Substitutions in a minibinder against a methylated-DNA–protein-cysteine methyltransferase

An arginine stood out on the target's surface, next to a row of small alanines and within reach of several acidic side chains of the binder. The target was a methylated-DNA–protein-cysteine methyltransferase from Oscillospiraceae, a type of DNA repair enzyme, and the binder was a helical protein of 75 residues. All structures here were modelled, so every effect on binding is a prediction, not a measurement.

Target sequence: MKKYISSTFEIGQIVMIEEEGSLTNLFIPGENRTSAKRQKENAVEEETPVLRKAKEELREYFSGKRTSFTVPLAPKGTPFQQLVWNALLEIPYGETRTYRQIAEKTGNPKACRAVGAANSRNPIWIMIPCHRVIGKDGGLTGYAGGLDKKSFLLDLERKNSGEK

Starting binder sequence: QSLLERLYDLLYETYYQIMMNEDRIDQNWDRIDDNPGDGRLVRRARRRIRRLERIIRELEEIARITLRMIRRLEQ

That arginine was the target's Arg121. Beside it lay a largely nonpolar patch of Ala111, Ala114, Ala117, Ala118 and Phe80, and the site also held the positively charged Arg33, Arg38, Lys110 and Arg113. The binder laid its first helix across this surface. Each variant carried one substitution and was compared with the working design, meaning the best so far, which at first was the starting sequence.

The first variant changed the binder's methionine 19 to phenylalanine. Met19 lay against the target's Phe80, Gln81, Ala114, Ala117, Ala118 and Arg121. The variant came out far behind in the prediction, and no reliable bound arrangement emerged. A flexible methionine can follow the contours of a shallow hollow, whereas a rigid ring probably could not fit.

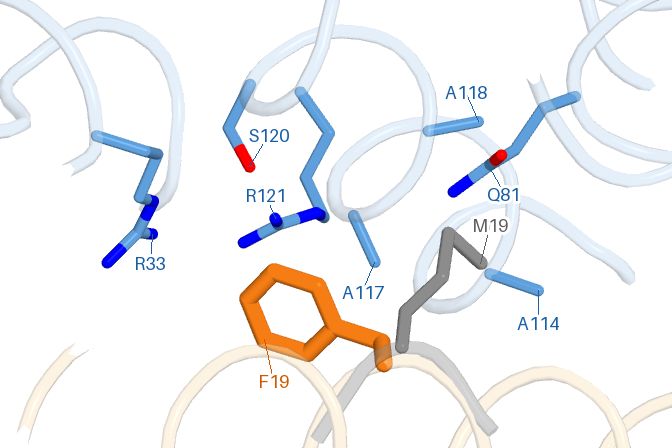
Methionine 19 to phenylalanine near the target's Gln81, Ala114, Ala117, Ala118 and Arg121, with the old side chain gray, the new one orange and target residues blue. The close-ups each come from a single predicted structure, whose polar contacts are dashed; the text follows the consensus of the predictions, so the two can differ.

Next came aspartate 26 to asparagine. Asp26 touched the target's Arg33 and Thr34, hydrogen-bonded to Thr34 and formed a salt bridge with Arg121. The substitution was predicted to diminish binding greatly. Asn26 kept only the hydrogen bond; elsewhere, the binder's Asp9 lost its salt bridge to Lys110, and its Glu22 lost the hydrogen bond to Gln81 and its packing against Arg121. Since asparagine is nearly the same shape as aspartate, the missing charge was the likely cause.

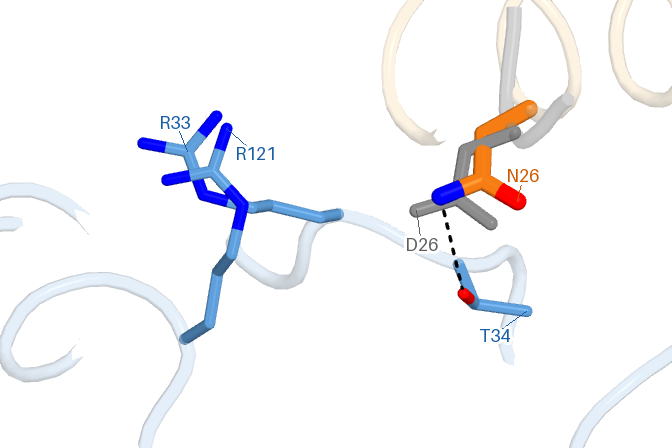
Aspartate 26 to asparagine, with the target's Arg33, Thr34 and Arg121.

Tyrosine 15 to phenylalanine removed the hydroxyl from a binder ring that rested on the target's Phe80. This variant scored far below the working design. Phe15 still met Phe80, although the distant salt bridge from the binder's Asp9 to Lys110 disappeared. The local contacts did not explain so large a drop.

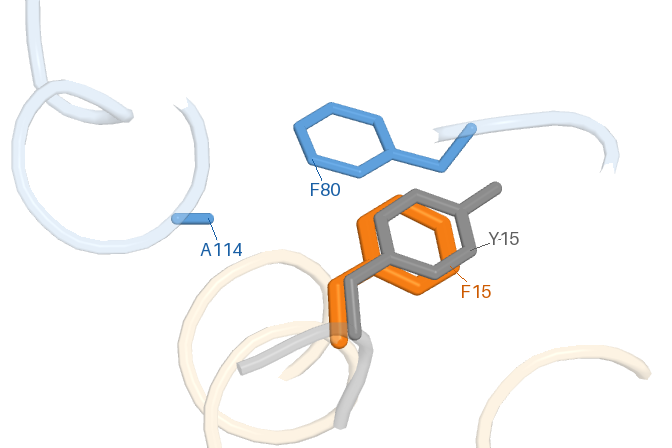
Tyrosine 15 to phenylalanine, with the target's Phe80 and Ala114.

Aspartate 26 to serine shortened the side chain that reached the target's Arg33, Thr34 and Arg121. It ranked much lower, and the binder could not be placed with confidence. Serine can form hydrogen bonds, but presumably lacked the charge needed to hold Arg121.

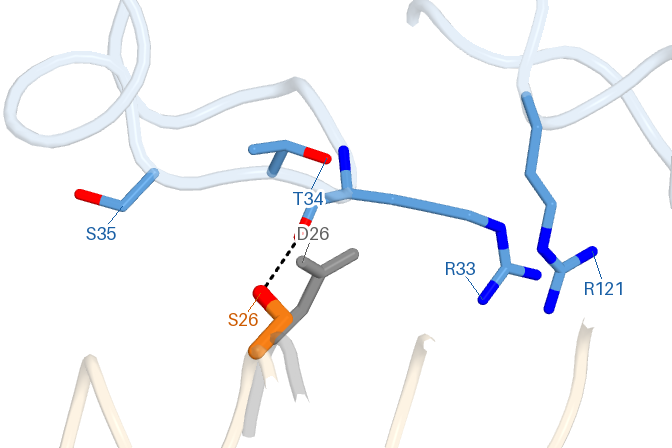
Aspartate 26 to serine, with the target's Arg33, Thr34, Ser35 and Arg121.

At the same position, aspartate 26 to phenylalanine put an aromatic ring in place of the carboxylate paired with the target's Arg121. The modelled interface deteriorated severely, leaving no dependable pose. Rings can stack on arginine, but that apparently did not replace the salt bridge in this polar spot.

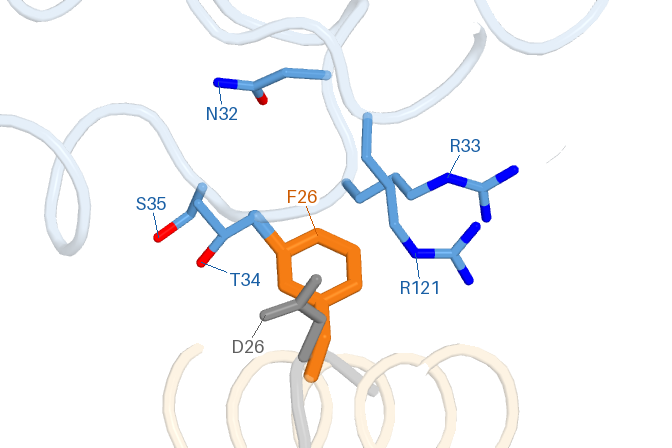
Aspartate 26 to phenylalanine, with the target's Arg33, Thr34, Ser35 and Arg121.

The binder's Glu13 formed a salt bridge with the target's Arg113, and the next variant changed glutamate 13 to methionine. It fell far behind in the prediction, with the binder's position left uncertain. Methionine offers similar length without charge, which suggested that the ion pair mattered.

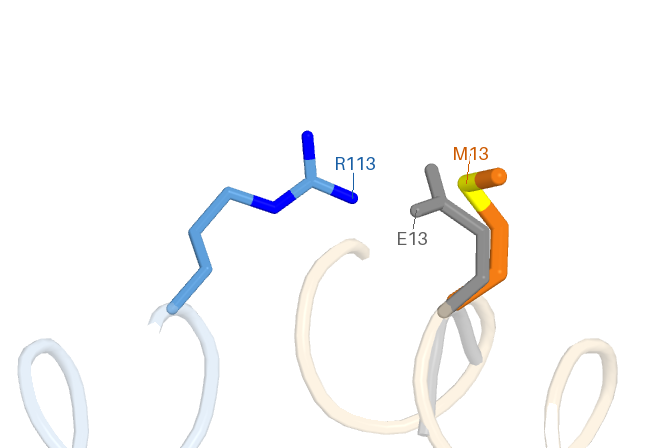
Glutamate 13 to methionine, with the variant laid onto the earlier design's pose beside the target's Arg113.

Tyrosine 15 to methionine exchanged the ring lying on the target's Phe80 for a flexible chain. The variant ranked far lower and gave no trustworthy complex. As phenylalanine had also failed, neither greasiness nor a ring seemed sufficient; the position may need tyrosine's ring and hydroxyl together.

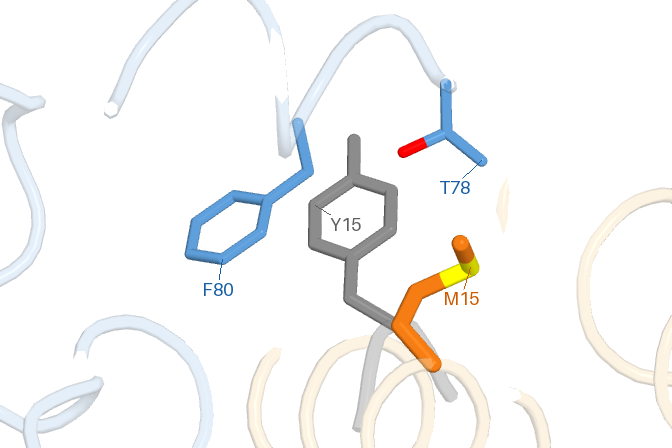
Tyrosine 15 to methionine, with the target's Thr78 and Phe80.

Its neighbor was changed next, tyrosine 16 to asparagine. Tyr16 covered the target's Arg113, Ala114 and Ala117. Predicted binding diminished sharply, and the model settled on no clear placement. Alanines leave room for a broad side chain, and a small polar amide probably left that surface uncovered.

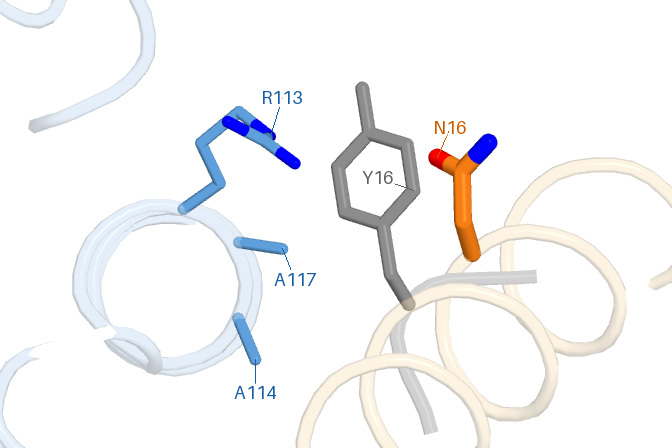
Tyrosine 16 to asparagine, with the target's Arg113, Ala114 and Ala117.

Glutamate 13 to glutamine replaced the acid paired with the target's Arg113 by its amide. This scored far below the working design, without a credible bound pose. Glutamine preserves shape and hydrogen bonding, so this result, taken with the methionine one, pointed to a need for negative charge.

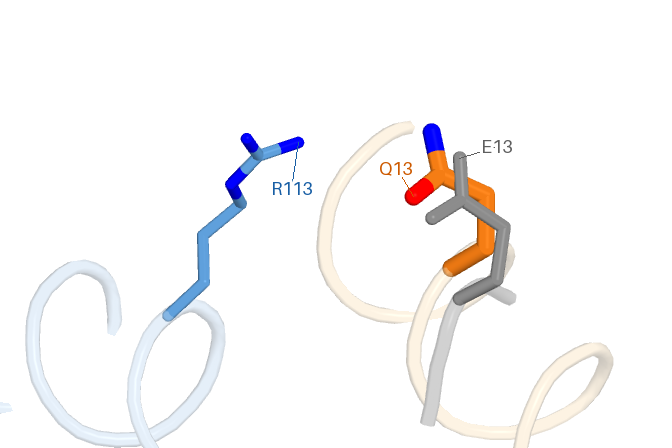
Glutamate 13 to glutamine, with the target's Arg113.

Aspartate 26 to tryptophan brought the largest side chain to the contact with the target's Arg33, Thr34 and Arg121. The variant ranked much lower, and its docking was unresolved. Like the earlier replacements here it removed the charge, and its bulk may have added crowding.

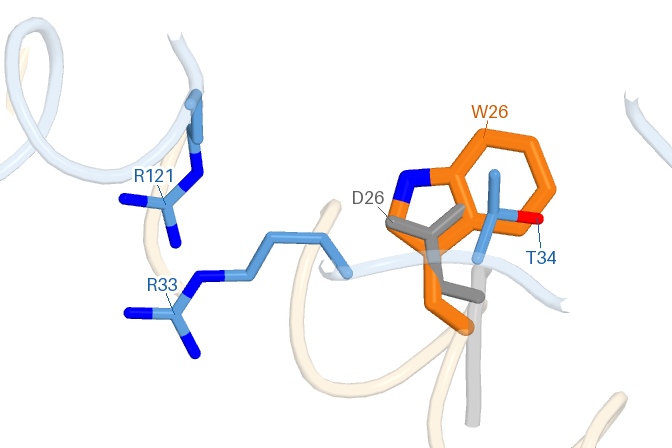
Aspartate 26 to tryptophan, with the target's Arg33, Thr34 and Arg121.

The following variant changed glutamate 22 to histidine. Glu22 hydrogen-bonded to the target's Gln81 and both leaned on Arg121 and formed a salt bridge with it. The modelled interface deteriorated badly. His22 retained only the packing against Arg121, and the binder's Asp9 again parted from Lys110. A short, stiff ring may have sat poorly along the arginine, though this variant alone could not separate shape from the lost polar contacts.

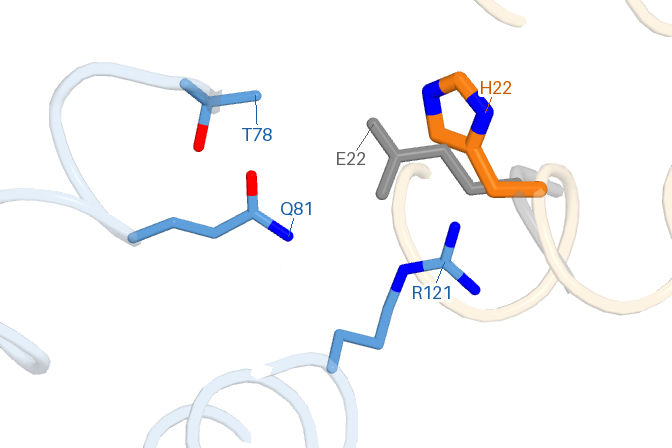
Glutamate 22 to histidine, with the target's Thr78, Gln81 and Arg121.

On the binder's second helix came glutamate 60 to methionine. Glu60 only grazed the target's Thr78. This variant came out ahead in the prediction and became the working design. Met60 settled against Thr78, whose methyl group plausibly suited a nonpolar neighbor better than an acid.

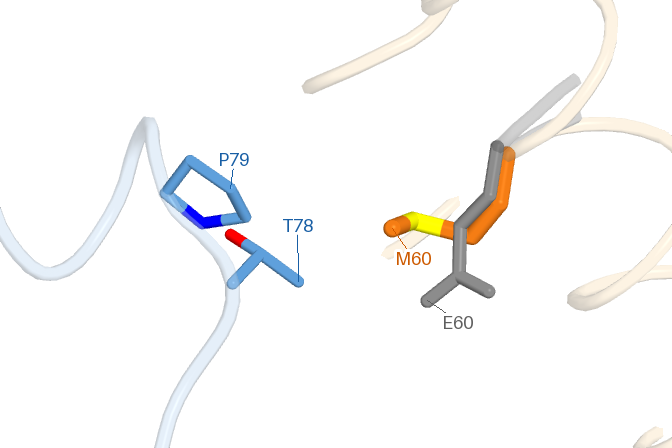
Glutamate 60 to methionine, with the target's Thr78 and Pro79.

With Met60 in place, glutamate 22 to methionine altered the residue that still hydrogen-bonded to the target's Gln81 and paired with Arg121. The substitution was predicted to boost binding and was carried forward. Met22 lay against Arg121, with neither the hydrogen bond nor the salt bridge. Those polar contacts were therefore dispensable, at least alongside Met60. Methionine may follow the arginine's hydrocarbon stem in a way histidine could not, while the binder's Asp23 and Asp26 still met its charge.

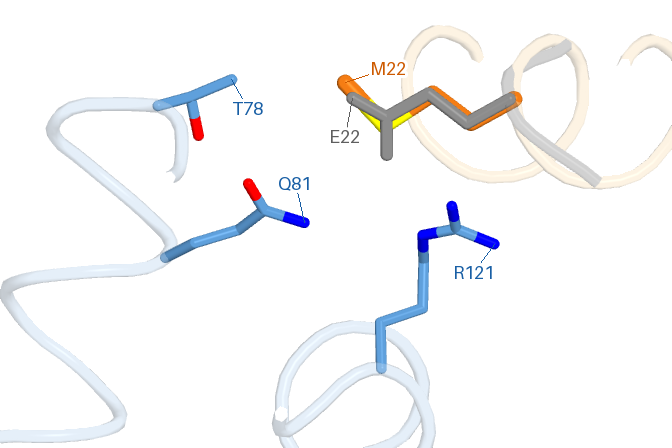
Glutamate 22 to methionine, with the target's Thr78, Gln81 and Arg121.

Aspartate 23 to asparagine neutralized a binder residue that formed salt bridges with the target's Arg33 and Arg121. It ranked about level with the working design and was not kept. Asn23 hydrogen-bonded to Arg121 instead. That bond seemed enough, perhaps because the binder's Asp26 still supplied a negative charge nearby.

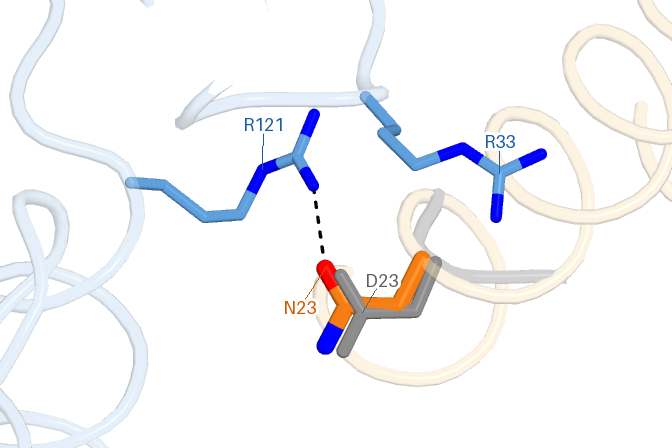
Aspartate 23 to asparagine, with the target's Arg33 and Arg121.

Glutamate 5 to aspartate shortened a binder side chain that had no lasting contact with the target. Predicted binding was essentially unchanged, and Glu5 stayed. Asp5 made no stable contact either, as might be expected of a conservative swap outside the interface.

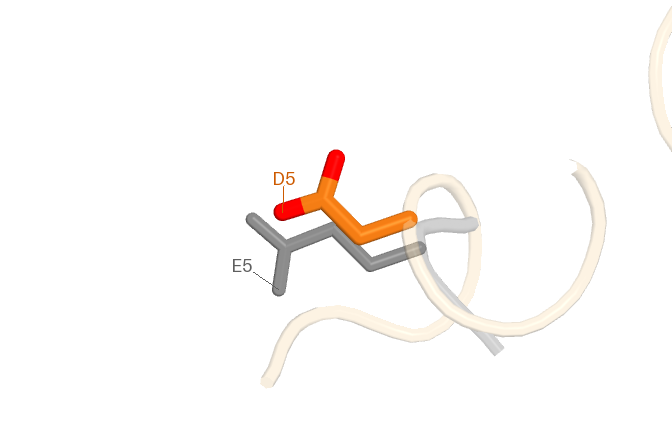
Glutamate 5 to aspartate, with no target residue close enough to be drawn.

Tyrosine 15 to histidine placed a smaller, polar ring where the binder met the target's Phe80. The variant scored far below the working design. His15 touched Phe80 and Gln81 and hydrogen-bonded to Thr78, but the binder shifted. Its Tyr8, Leu11 and Ile18 gained contacts with the target's Asn108, Phe80 and Thr78, respectively, while its Glu13 lost Arg113 and its Tyr16 left Ala114 and Ala117. The new contacts apparently could not make up for dislodging two residues already found to be sensitive.

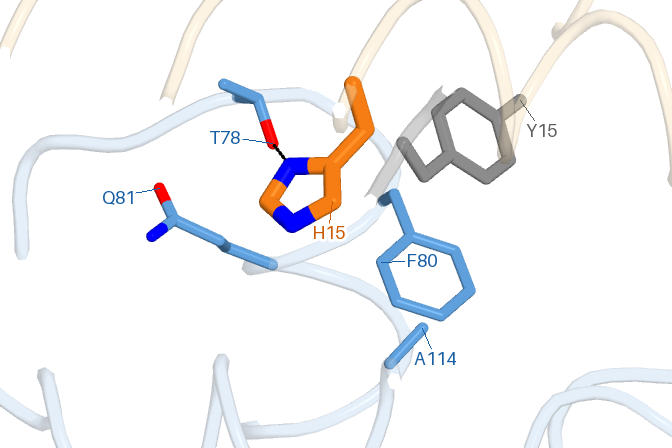
Tyrosine 15 to histidine, with the target's Thr78, Phe80, Gln81 and Ala114.

Aspartate 33 to glutamate lengthened a binder acid that, in the working design, paired with the target's Arg38. The prediction barely moved, so Asp33 was retained. Glu33 formed a salt bridge with the target's Arg33 instead and touched Lys37. With several basic side chains at this edge, one partner could probably stand in for another.

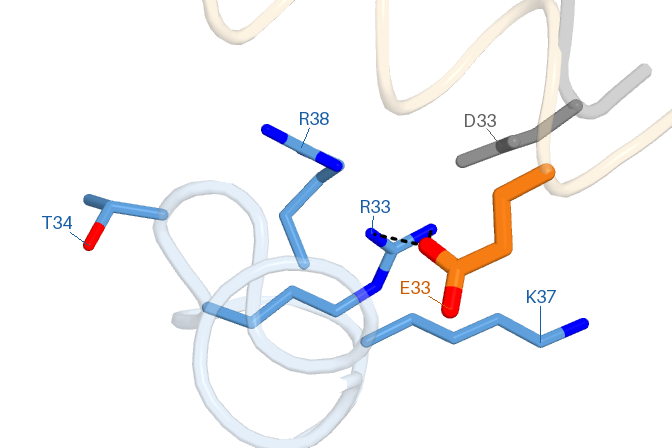
Aspartate 33 to glutamate, with the target's Arg33, Thr34, Lys37 and Arg38.

Aspartate 26 to tyrosine was then tried. In the working design, Asp26 touched the target's Thr34, hydrogen-bonded to the backbone of Ser35 and kept its salt bridge with Arg121. The variant came out far behind in the prediction, and no convincing complex formed. A ring with a hydroxyl was evidently no substitute, which again suggested that the carboxylate was needed.

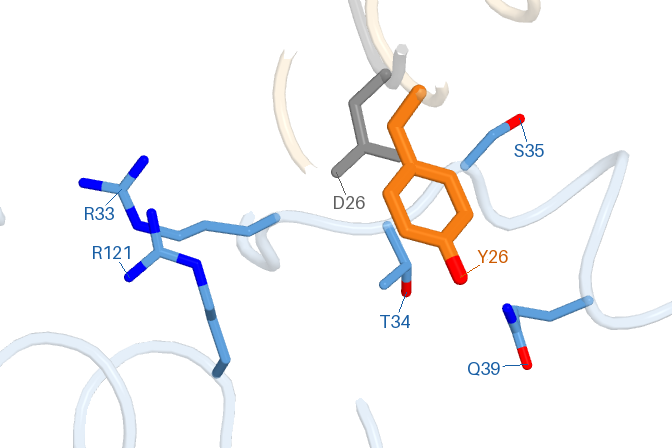
Aspartate 26 to tyrosine, with the target's Arg33, Thr34, Ser35 and Arg121.

Tyrosine 12 to leucine replaced a binder ring nestled against the target's Phe80, Asn108 and Ala111. It scored on a par with the working design and was not adopted. Leu12 kept Phe80 and Ala111 and traded Asn108 for Lys110, while the binder's Tyr15 gained contacts with Thr78 and Pro79. Nonpolar bulk seemed to suffice here, with no need for an aromatic ring.

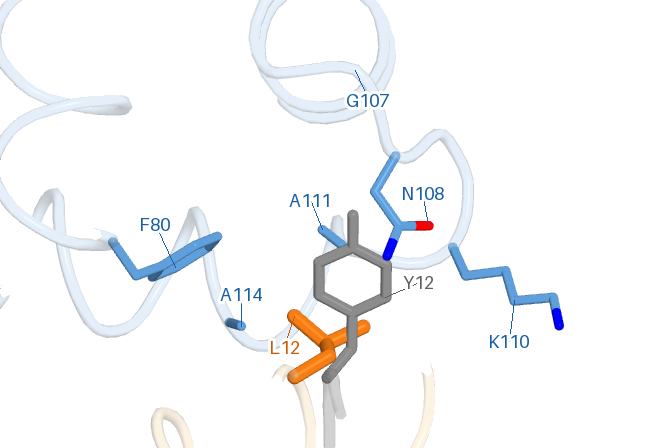
Tyrosine 12 to leucine, with the target's Phe80, Asn108, Lys110 and Ala111.

The best design overall carried glutamate 60 to methionine and glutamate 22 to methionine. It ranked far higher than the start, and its interface was modelled with confidence. Met60's contact with the target's Thr78 was not among the steady contacts of this model, so the reason for its benefit remained tentative.

Final binder sequence: QSLLERLYDLLYETYYQIMMNMDRIDQNWDRIDDNPGDGRLVRRARRRIRRLERIIRELMEIARITLRMIRRLEQ

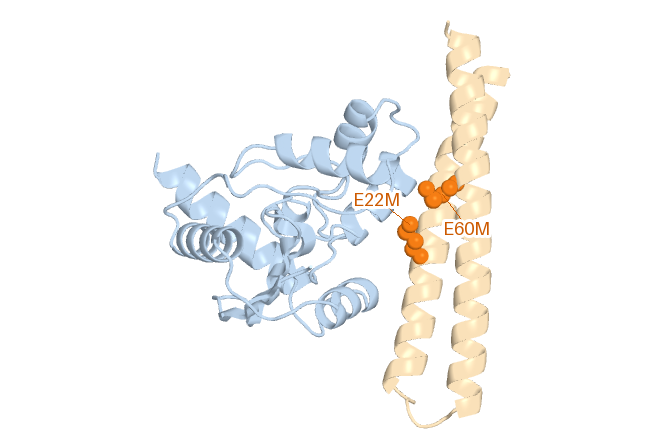
The whole final complex, with the target pale blue, the binder pale orange and the side chains that differ from the start as orange spheres.

For this target, the predictions favored a helix with a nonpolar middle and well-placed acids on either side. In the middle, they favored the binder's flexible Met19 among the target's alanines, broad Tyr16 over Arg113, Ala114 and Ala117, and specifically tyrosine at position 15 against Phe80. The acids that mattered most were the binder's Glu13, facing Arg113, and Asp26, facing Arg121. Methionine was preferred to glutamate at binder positions 22 and 60, so even this basic site did not reward every acid.

There was latitude in the binder for tyrosine or leucine at 12, aspartate or asparagine at 23, and either acid at 5 and 33. Its Asp9, Trp29 and Asp30 contacted the target's Lys110, Arg38 and Thr34, respectively, but were never varied. The predictions argued against neutralizing binder positions 13 or 26, even with a matching amide, against replacing Tyr15 or shrinking Tyr16, and against rigid rings at 19 or 22.